User: The target is the archaeal large ribosomal subunit protein eL30: MKVDVERALRRALSTGKVYLGAKRTLKALRSGDVKLVVTAVNCPEEFLEEIKRYDIPVLTYNGTNMDLGATCGKPFGVSMLAIVEPGESEILNAV

The starting nanobody, numbered sequentially along its chain, is: QVQLVETGGGLVQPGGSLRLSCTASGFTFSTSGMHWVRQAPGKGLEWLSGIIGSGGTAFYADSVKGRFTISRDNAKNTLYLQMNSLQPDDTAVYFCAKGNDYDGYLTFEYWGQGTQVTVSS

In silico complex, binder last:
């Protein structure tokens, strides 16, 4: 069944535990809490290379960092985000 | 050199309207998040509104939602703020600001000089 990624992201933000941004995502990865990383199509390559060492599923959002930020209800860019707890969201089923 | 220039400020009566413009140069406007921020006399900065590079999604602070409309014309490198139903507590210097490229944070790397809006009878 196809997951509506935008709705699933909003639900994870409201009911789960999500870190927005590459800095917060990398910090969360180092602590071992992350279940899924979501990246924008224009996520800087240096960040994409850093997350590869953690063997965590990665979902590429079909949009830019500004699009992903807007989908998350934020007026700023989000190049990547970390799903620590999906809450009521089906986002983990998108991979 | 990055430059942001606000125009359209002035004196208006309560209940009136103004449209602010911000002309941008020195960076790729069409891919940049743009914002309006104001500073009332004796107060700190208050973020009012933001818009993504494409113009497809806009955001508003609760204090201005329903009264203010942000828009952009990427062909003219110009950001706009339509302000309706103005009240005396909207009196402030209004700044155009370019959002920072720092991921996950609402911060601004370039600012205009500001334009004064005064709402008084």
């Amino acid at each position: 069944m196809k997951v509506d990624v935008e709705r699933a992201l909003r639900r994870a933000l409201s009911t789960g535990k999500v870190y927005l941004g590459a800095k917060r995502t990398l910090k969360a990865l180092r602590s071992g809490d992350v279940k899924l990383v979501v990246t924008a199509v224009n996520c800087p390559e240096e960040f994409l290379e850093e997350i590869k060492r953690y063997d965590i599923p990665v979902l590429t959002y079909n949009g830019t960092n500004m699009d992903l930020g807007a989908t998350c209800g934020k007026p700023f860019g989000v190049s990547m985000l970390a799903i620590v707890e999906p809450g009521e969201s089906e986002i983990l089923n998108a991979v | 050199q990055v430059q942001l220039v606000e125009t359209g400020g002035g004196l208006v009566q309560p209940g009136g309207s103004l449209r602010l413009s911000c002309t941008a140069s020195g960076f790729t406007f069409s891919t940049s998040g743009m914002h309006w921020v104001r500073q009332a006399p004796g107060k700190g900065l208050e973020w009012l509104s933001g818009i993504i590079g494409s113009g497809g999604t806009a955001f508003y602070a609760d204090s201005v939602k329903g009264r203010f409309t942000i828009s952009r014309d990427n062909a003219k490198n110009t950001l706009y703020l339509q302000m309706n139903s103005l009240q005396p507590d909207d009196t402030a210097v209004y700044f155009c600001a370019k959002g920072n490229d720092y991921d996950g944070y609402l911060t601004f790397e370039y600012w205009g000089q500001g334009t004064q809006v005064t709402v008084s009878s």

All structures and effects here come from a prediction model, not measurement, and real binding may differ.

Binder L106, in CDR3, rests against target P75 and F76. Does L106Y leave affinity intact?

Expert: No, predicted affinity drops. The mutant has no reliable placement on the target; tyrosine may be too bulky here.

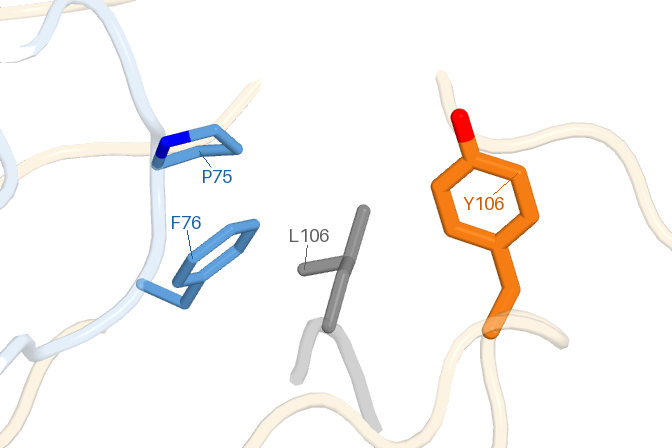
L106Y overlaid on the parent's pose, with the old side chain gray, the new one orange, and target P75 and F76 blue. Each close-up shows one of several predicted models, with close polar atoms joined by dashes; the text follows the consensus of the predictions, so the two can differ.

User: Binder G104 makes backbone hydrogen bonds to target R24 and G77, and binder Y105 lies against that arginine. Is G104Y+Y105R stronger or weaker than the parent sequence?

Expert: Weaker, as modelled, with an uncertain binding position. Losing glycine's flexibility or putting a positive charge beside target R24 could each be responsible.

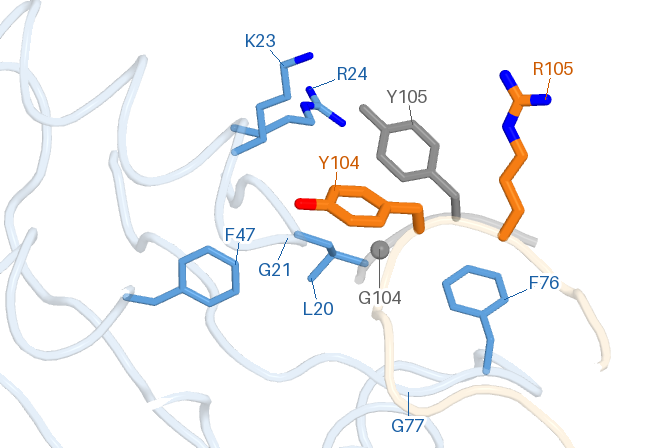
G104Y+Y105R near target K23, R24, F76 and G77.

User: Does Y105E, replacing that same tyrosine beside target R24, help or harm binding?

Expert: It is predicted to help, and joins the parent sequence. Binder E105 forms a salt bridge with target R24, while binder D101 gains contact with target M66. Complementary charge is the likely reason.

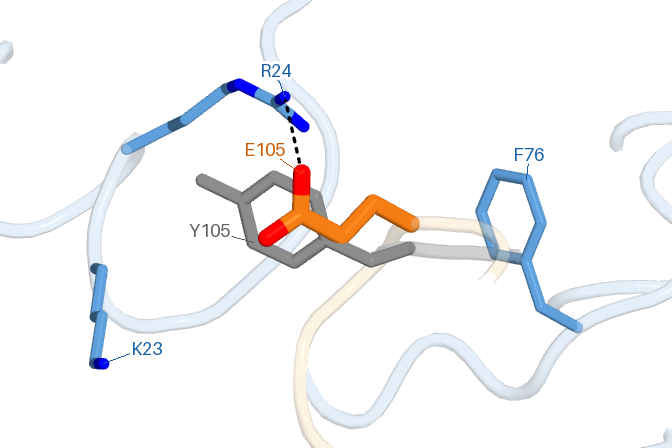
Y105E with target K23, R24 and F76.

User: Binder D103 now only grazes target G21. What happens with D103T?

Expert: Binding is expected to deteriorate. No dependable bound arrangement emerges, and so faint an original contact doesn't explain why.

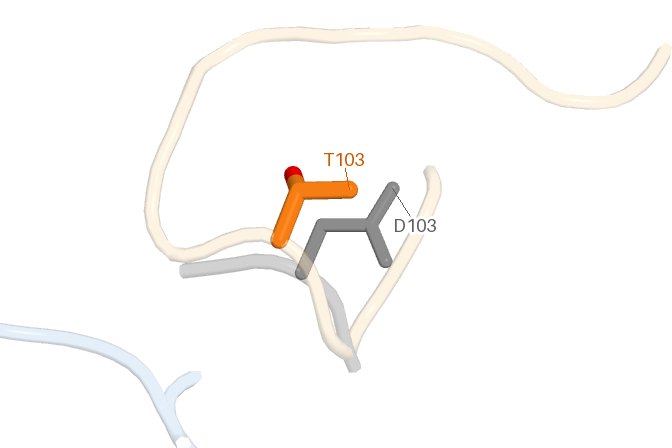
D103T, with no target residue near enough to draw.

User: Binder T57, in CDR2, touches target A70, and binder E105 pairs with target R24. Is T57K+E105Y bad news?

Expert: Yes, predicted binding is far weaker, with no clear docking position. Undoing the helpful glutamate probably contributes, but the lysine's share cannot be separated.

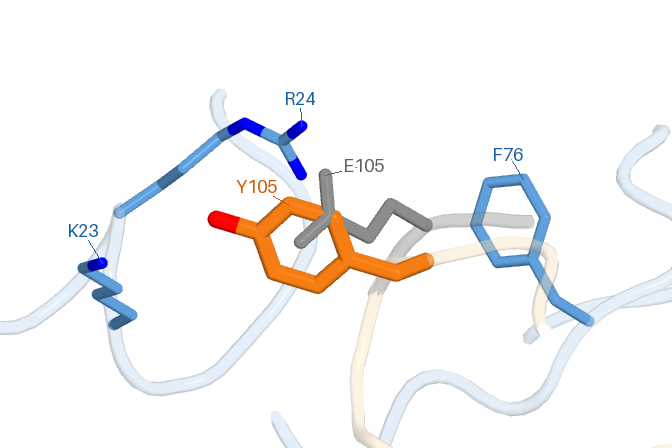
The E105Y swap with target K23, R24 and F76.

User: Binder G33, in CDR1, just brushes target M66. Does G33F preserve affinity?

Expert: Yes, computed affinity is about the same, and the parent sequence keeps glycine. The new ring reaches target M66, P75 and F76, but binder H35 loses target P75, so gain and loss may cancel.

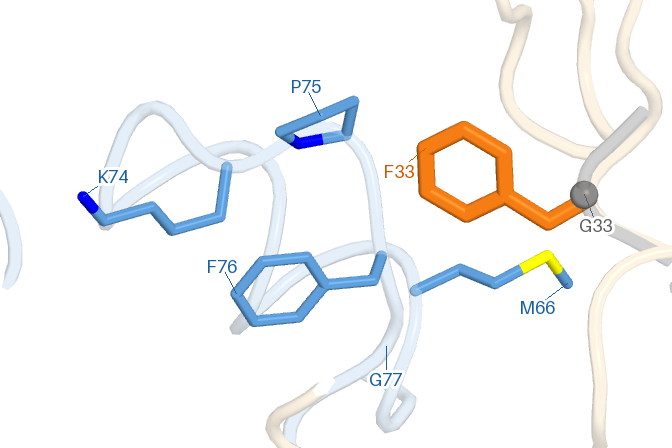
G33F with target M66, P75 and F76.

User: Binder L106 currently leans on target F76. Is the L106F mutant stronger or weaker?

Expert: Much weaker in the prediction, and it cannot be placed with confidence. Both aromatic swaps lose ground, suggesting that this spot suits leucine's smaller, branched shape.

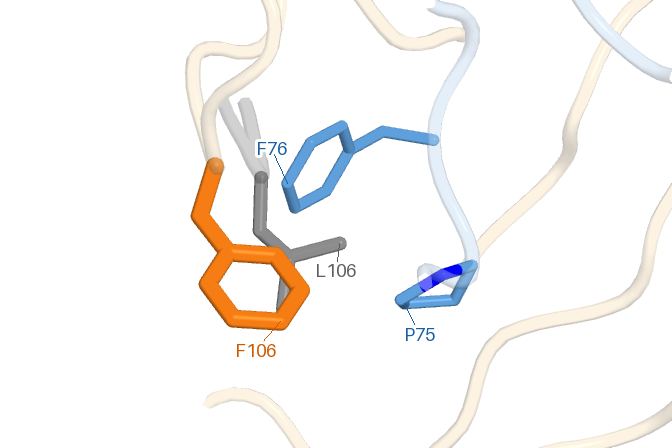
L106F beside target P75 and F76.

User: Binder F59 covers target A70, G73, K74 and P75, and the backbone of binder G104 hydrogen-bonds to target R24. Tell me plainly whether F59W+G104Q helps or harms.

Expert: It harms predicted binding greatly, leaving the complex poorly defined. Tryptophan might crowd the target loop, or glutamine might restrict CDR3; neither swap is isolated.

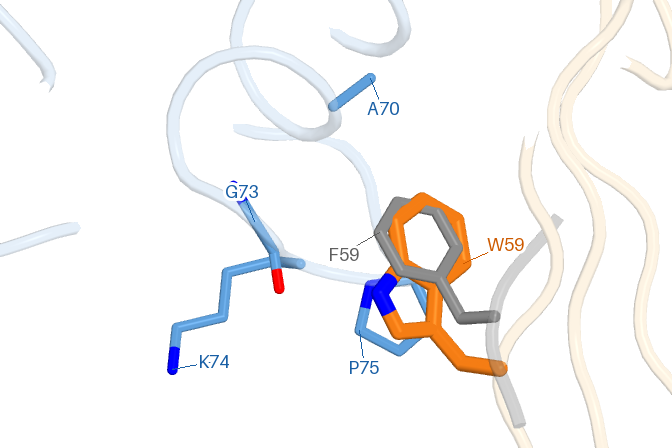
The F59W swap with target A70, G73, K74 and P75.

User: Binder F29, in CDR1, has no consistent target contact, and binder D103 skims target G21. What happens with F29I+D103T?

Expert: Modelled binding improves, and both swaps enter the parent sequence. Neither new residue steadily touches the target, but binder I52 gains target G69, P75 and F76, while binder F59 loses target A70. Since D103T alone was unfavorable, F29I seems to make the difference, by itself or together with the threonine, perhaps by shifting how the loops sit.

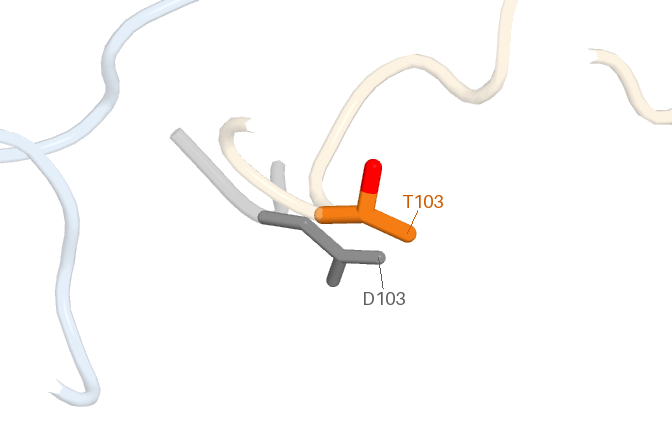
The D103T swap, with no target residue within drawing range.

User: Binder D101 contacts target M66 and hydrogen-bonds through its backbone to target N65. Is D101Y bad news?

Expert: Yes, expected affinity falls sharply, and the binder's position becomes uncertain. A large ring may not fit where CDR3 meets this target helix.

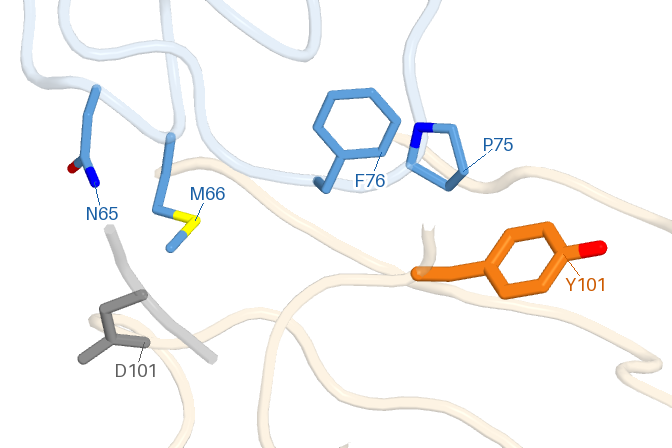
D101Y overlaid on the parent's pose, with target N65, M66, P75 and F76.

User: Binder T31 lightly brushes target M66. Does affinity survive T31S?

Expert: Yes, predicted affinity is essentially unchanged, and the swap is not kept. Serine makes the same marginal contact, so threonine's methyl group seems to matter little.

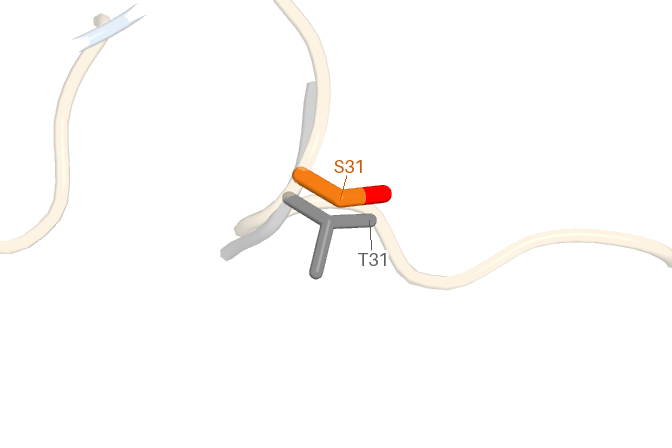
T31S, with no target residue close enough to show.

User: Binder G55, in CDR2, makes no lasting contact with the target. Does G55R give a stronger binder or a weaker one?

Expert: A stronger one, by prediction, and it becomes the parent sequence. The arginine forms a salt bridge with target E6. Its long, positive side chain apparently reaches a charge on the helix that glycine leaves unused.

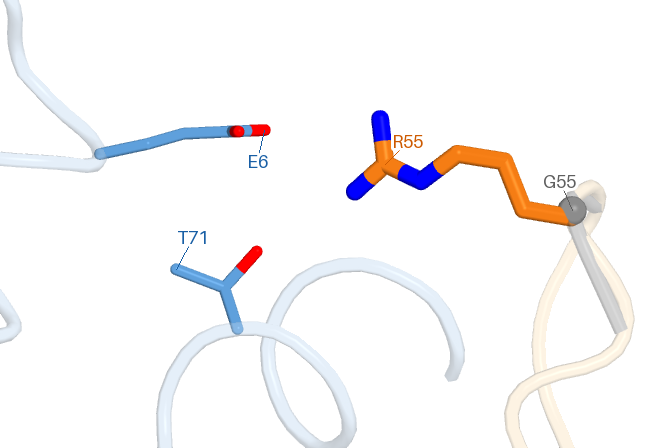
G55R with target E6 and T71.

User: Binder I52 nestles among target M66, G69, A70, P75 and F76. Does I52S help or harm?

Expert: It severely harms computed binding. Serine keeps only glancing contacts with target M66, A70 and P75. It is probably too small and polar to fill this hydrophobic patch between helix and loop.

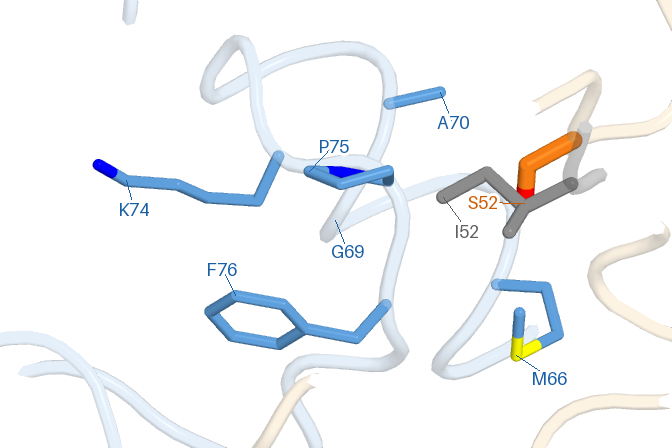
I52S amid target M66, G69, A70, P75 and F76.

User: Binder F59 now lies along target G73, K74 and P75. What happens with F59V?

Expert: Binding is predicted to deteriorate greatly. Valine retains only target P75, and is likely too short to span the loop.

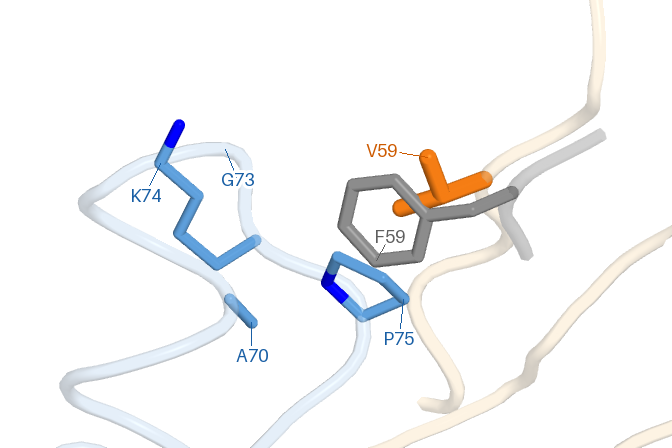
F59V with target A70, G73, K74 and P75.

User: Is F59Y, which adds a hydroxyl to the ring on that same target loop, bad news?

Expert: Yes, modelled binding is far weaker. Tyrosine keeps the loop contacts, but binder T57 loses target A70 and binder Y102 loses target N65. Binder E105 regains its salt bridge to target R24, which had lapsed in the parent sequence. The hydroxyl may nudge the binder away from the target helix.

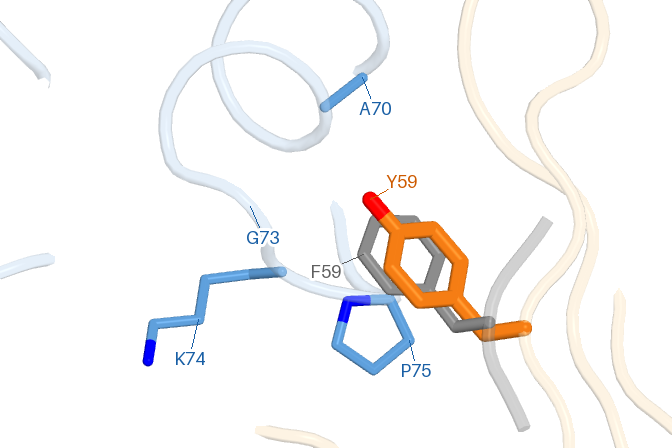
F59Y beside target A70, G73, K74 and P75.

User: Does F59I, at the same contact with target G73, K74 and P75, leave affinity intact?

Expert: No, expected affinity drops, though less than with valine or tyrosine. Isoleucine still touches those residues, but binder I52 loses target G69 and P75. A branched chain may support the neighboring packing less well than a flat ring.

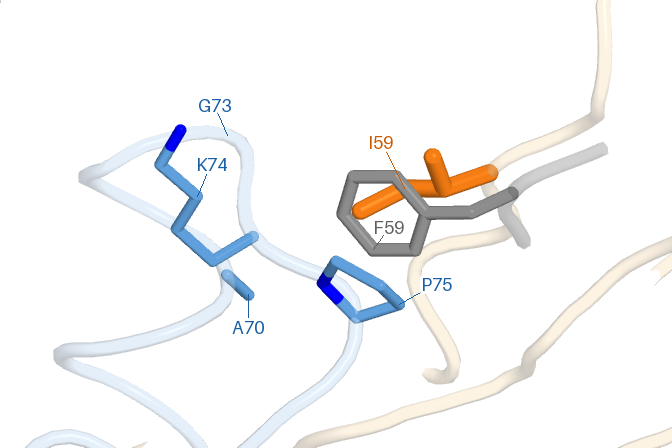
F59I facing target A70, G73, K74 and P75.

User: Binder S32, in CDR1, scarcely reaches target M66. Is S32F stronger or weaker than the parent sequence?

Expert: Far weaker, as computed. The ring still only grazes target M66, while binder I52, T57 and Y102 lose target G69, A70 and N65, respectively. Its bulk may displace nearby binder loops.

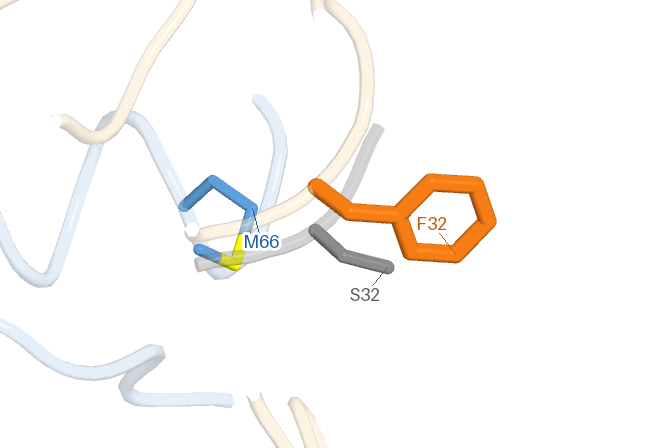
S32F near target M66.

User: Which design comes out best, and what does this target want from a binder?

Expert: The best carries F29I+G55R+D103T+Y105E and is predicted to bind far better than the start: QVQLVETGGGLVQPGGSLRLSCTASGFTISTSGMHWVRQAPGKGLEWLSGIIGSRGTAFYADSVKGRFTISRDNAKNTLYLQMNSLQPDDTAVYFCAKGNDYTGELTFEYWGQGTQVTVSS

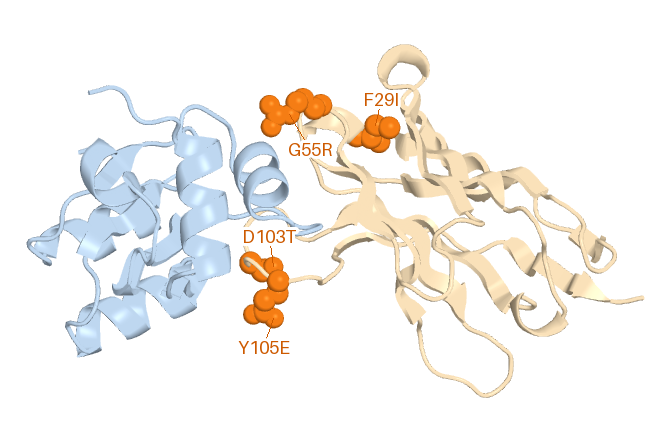
The final complex, with the target pale blue, the binder pale orange and the changed side chains as orange spheres.

The predictions favor closely fitted hydrophobic packing on the target's N65 to A70 helix and G73 to F76 loop. On the binder, that means isoleucine at 52, phenylalanine at 59 and leucine at 106, supported by H35 and W47 against target P75 and by binder T57 against target A70. Binder D101 meets target N65 and M66, and binder Y102 meets target P44 and N65.

Around that core, they favor polar partners: binder S54 hydrogen-bonds to target D67, and binder R55 pairs with target E6. Glutamate is preferred at binder 105, although its salt bridge is not a steady feature of the final complex. F29I+D103T appears to help indirectly.

They argue against shrinking binder I52 to serine, replacing binder F59 even with tyrosine, or putting aromatic rings at binder 32, 101 or 106. Glycine is the cautious choice at binder 104, though its replacements appear only alongside other swaps.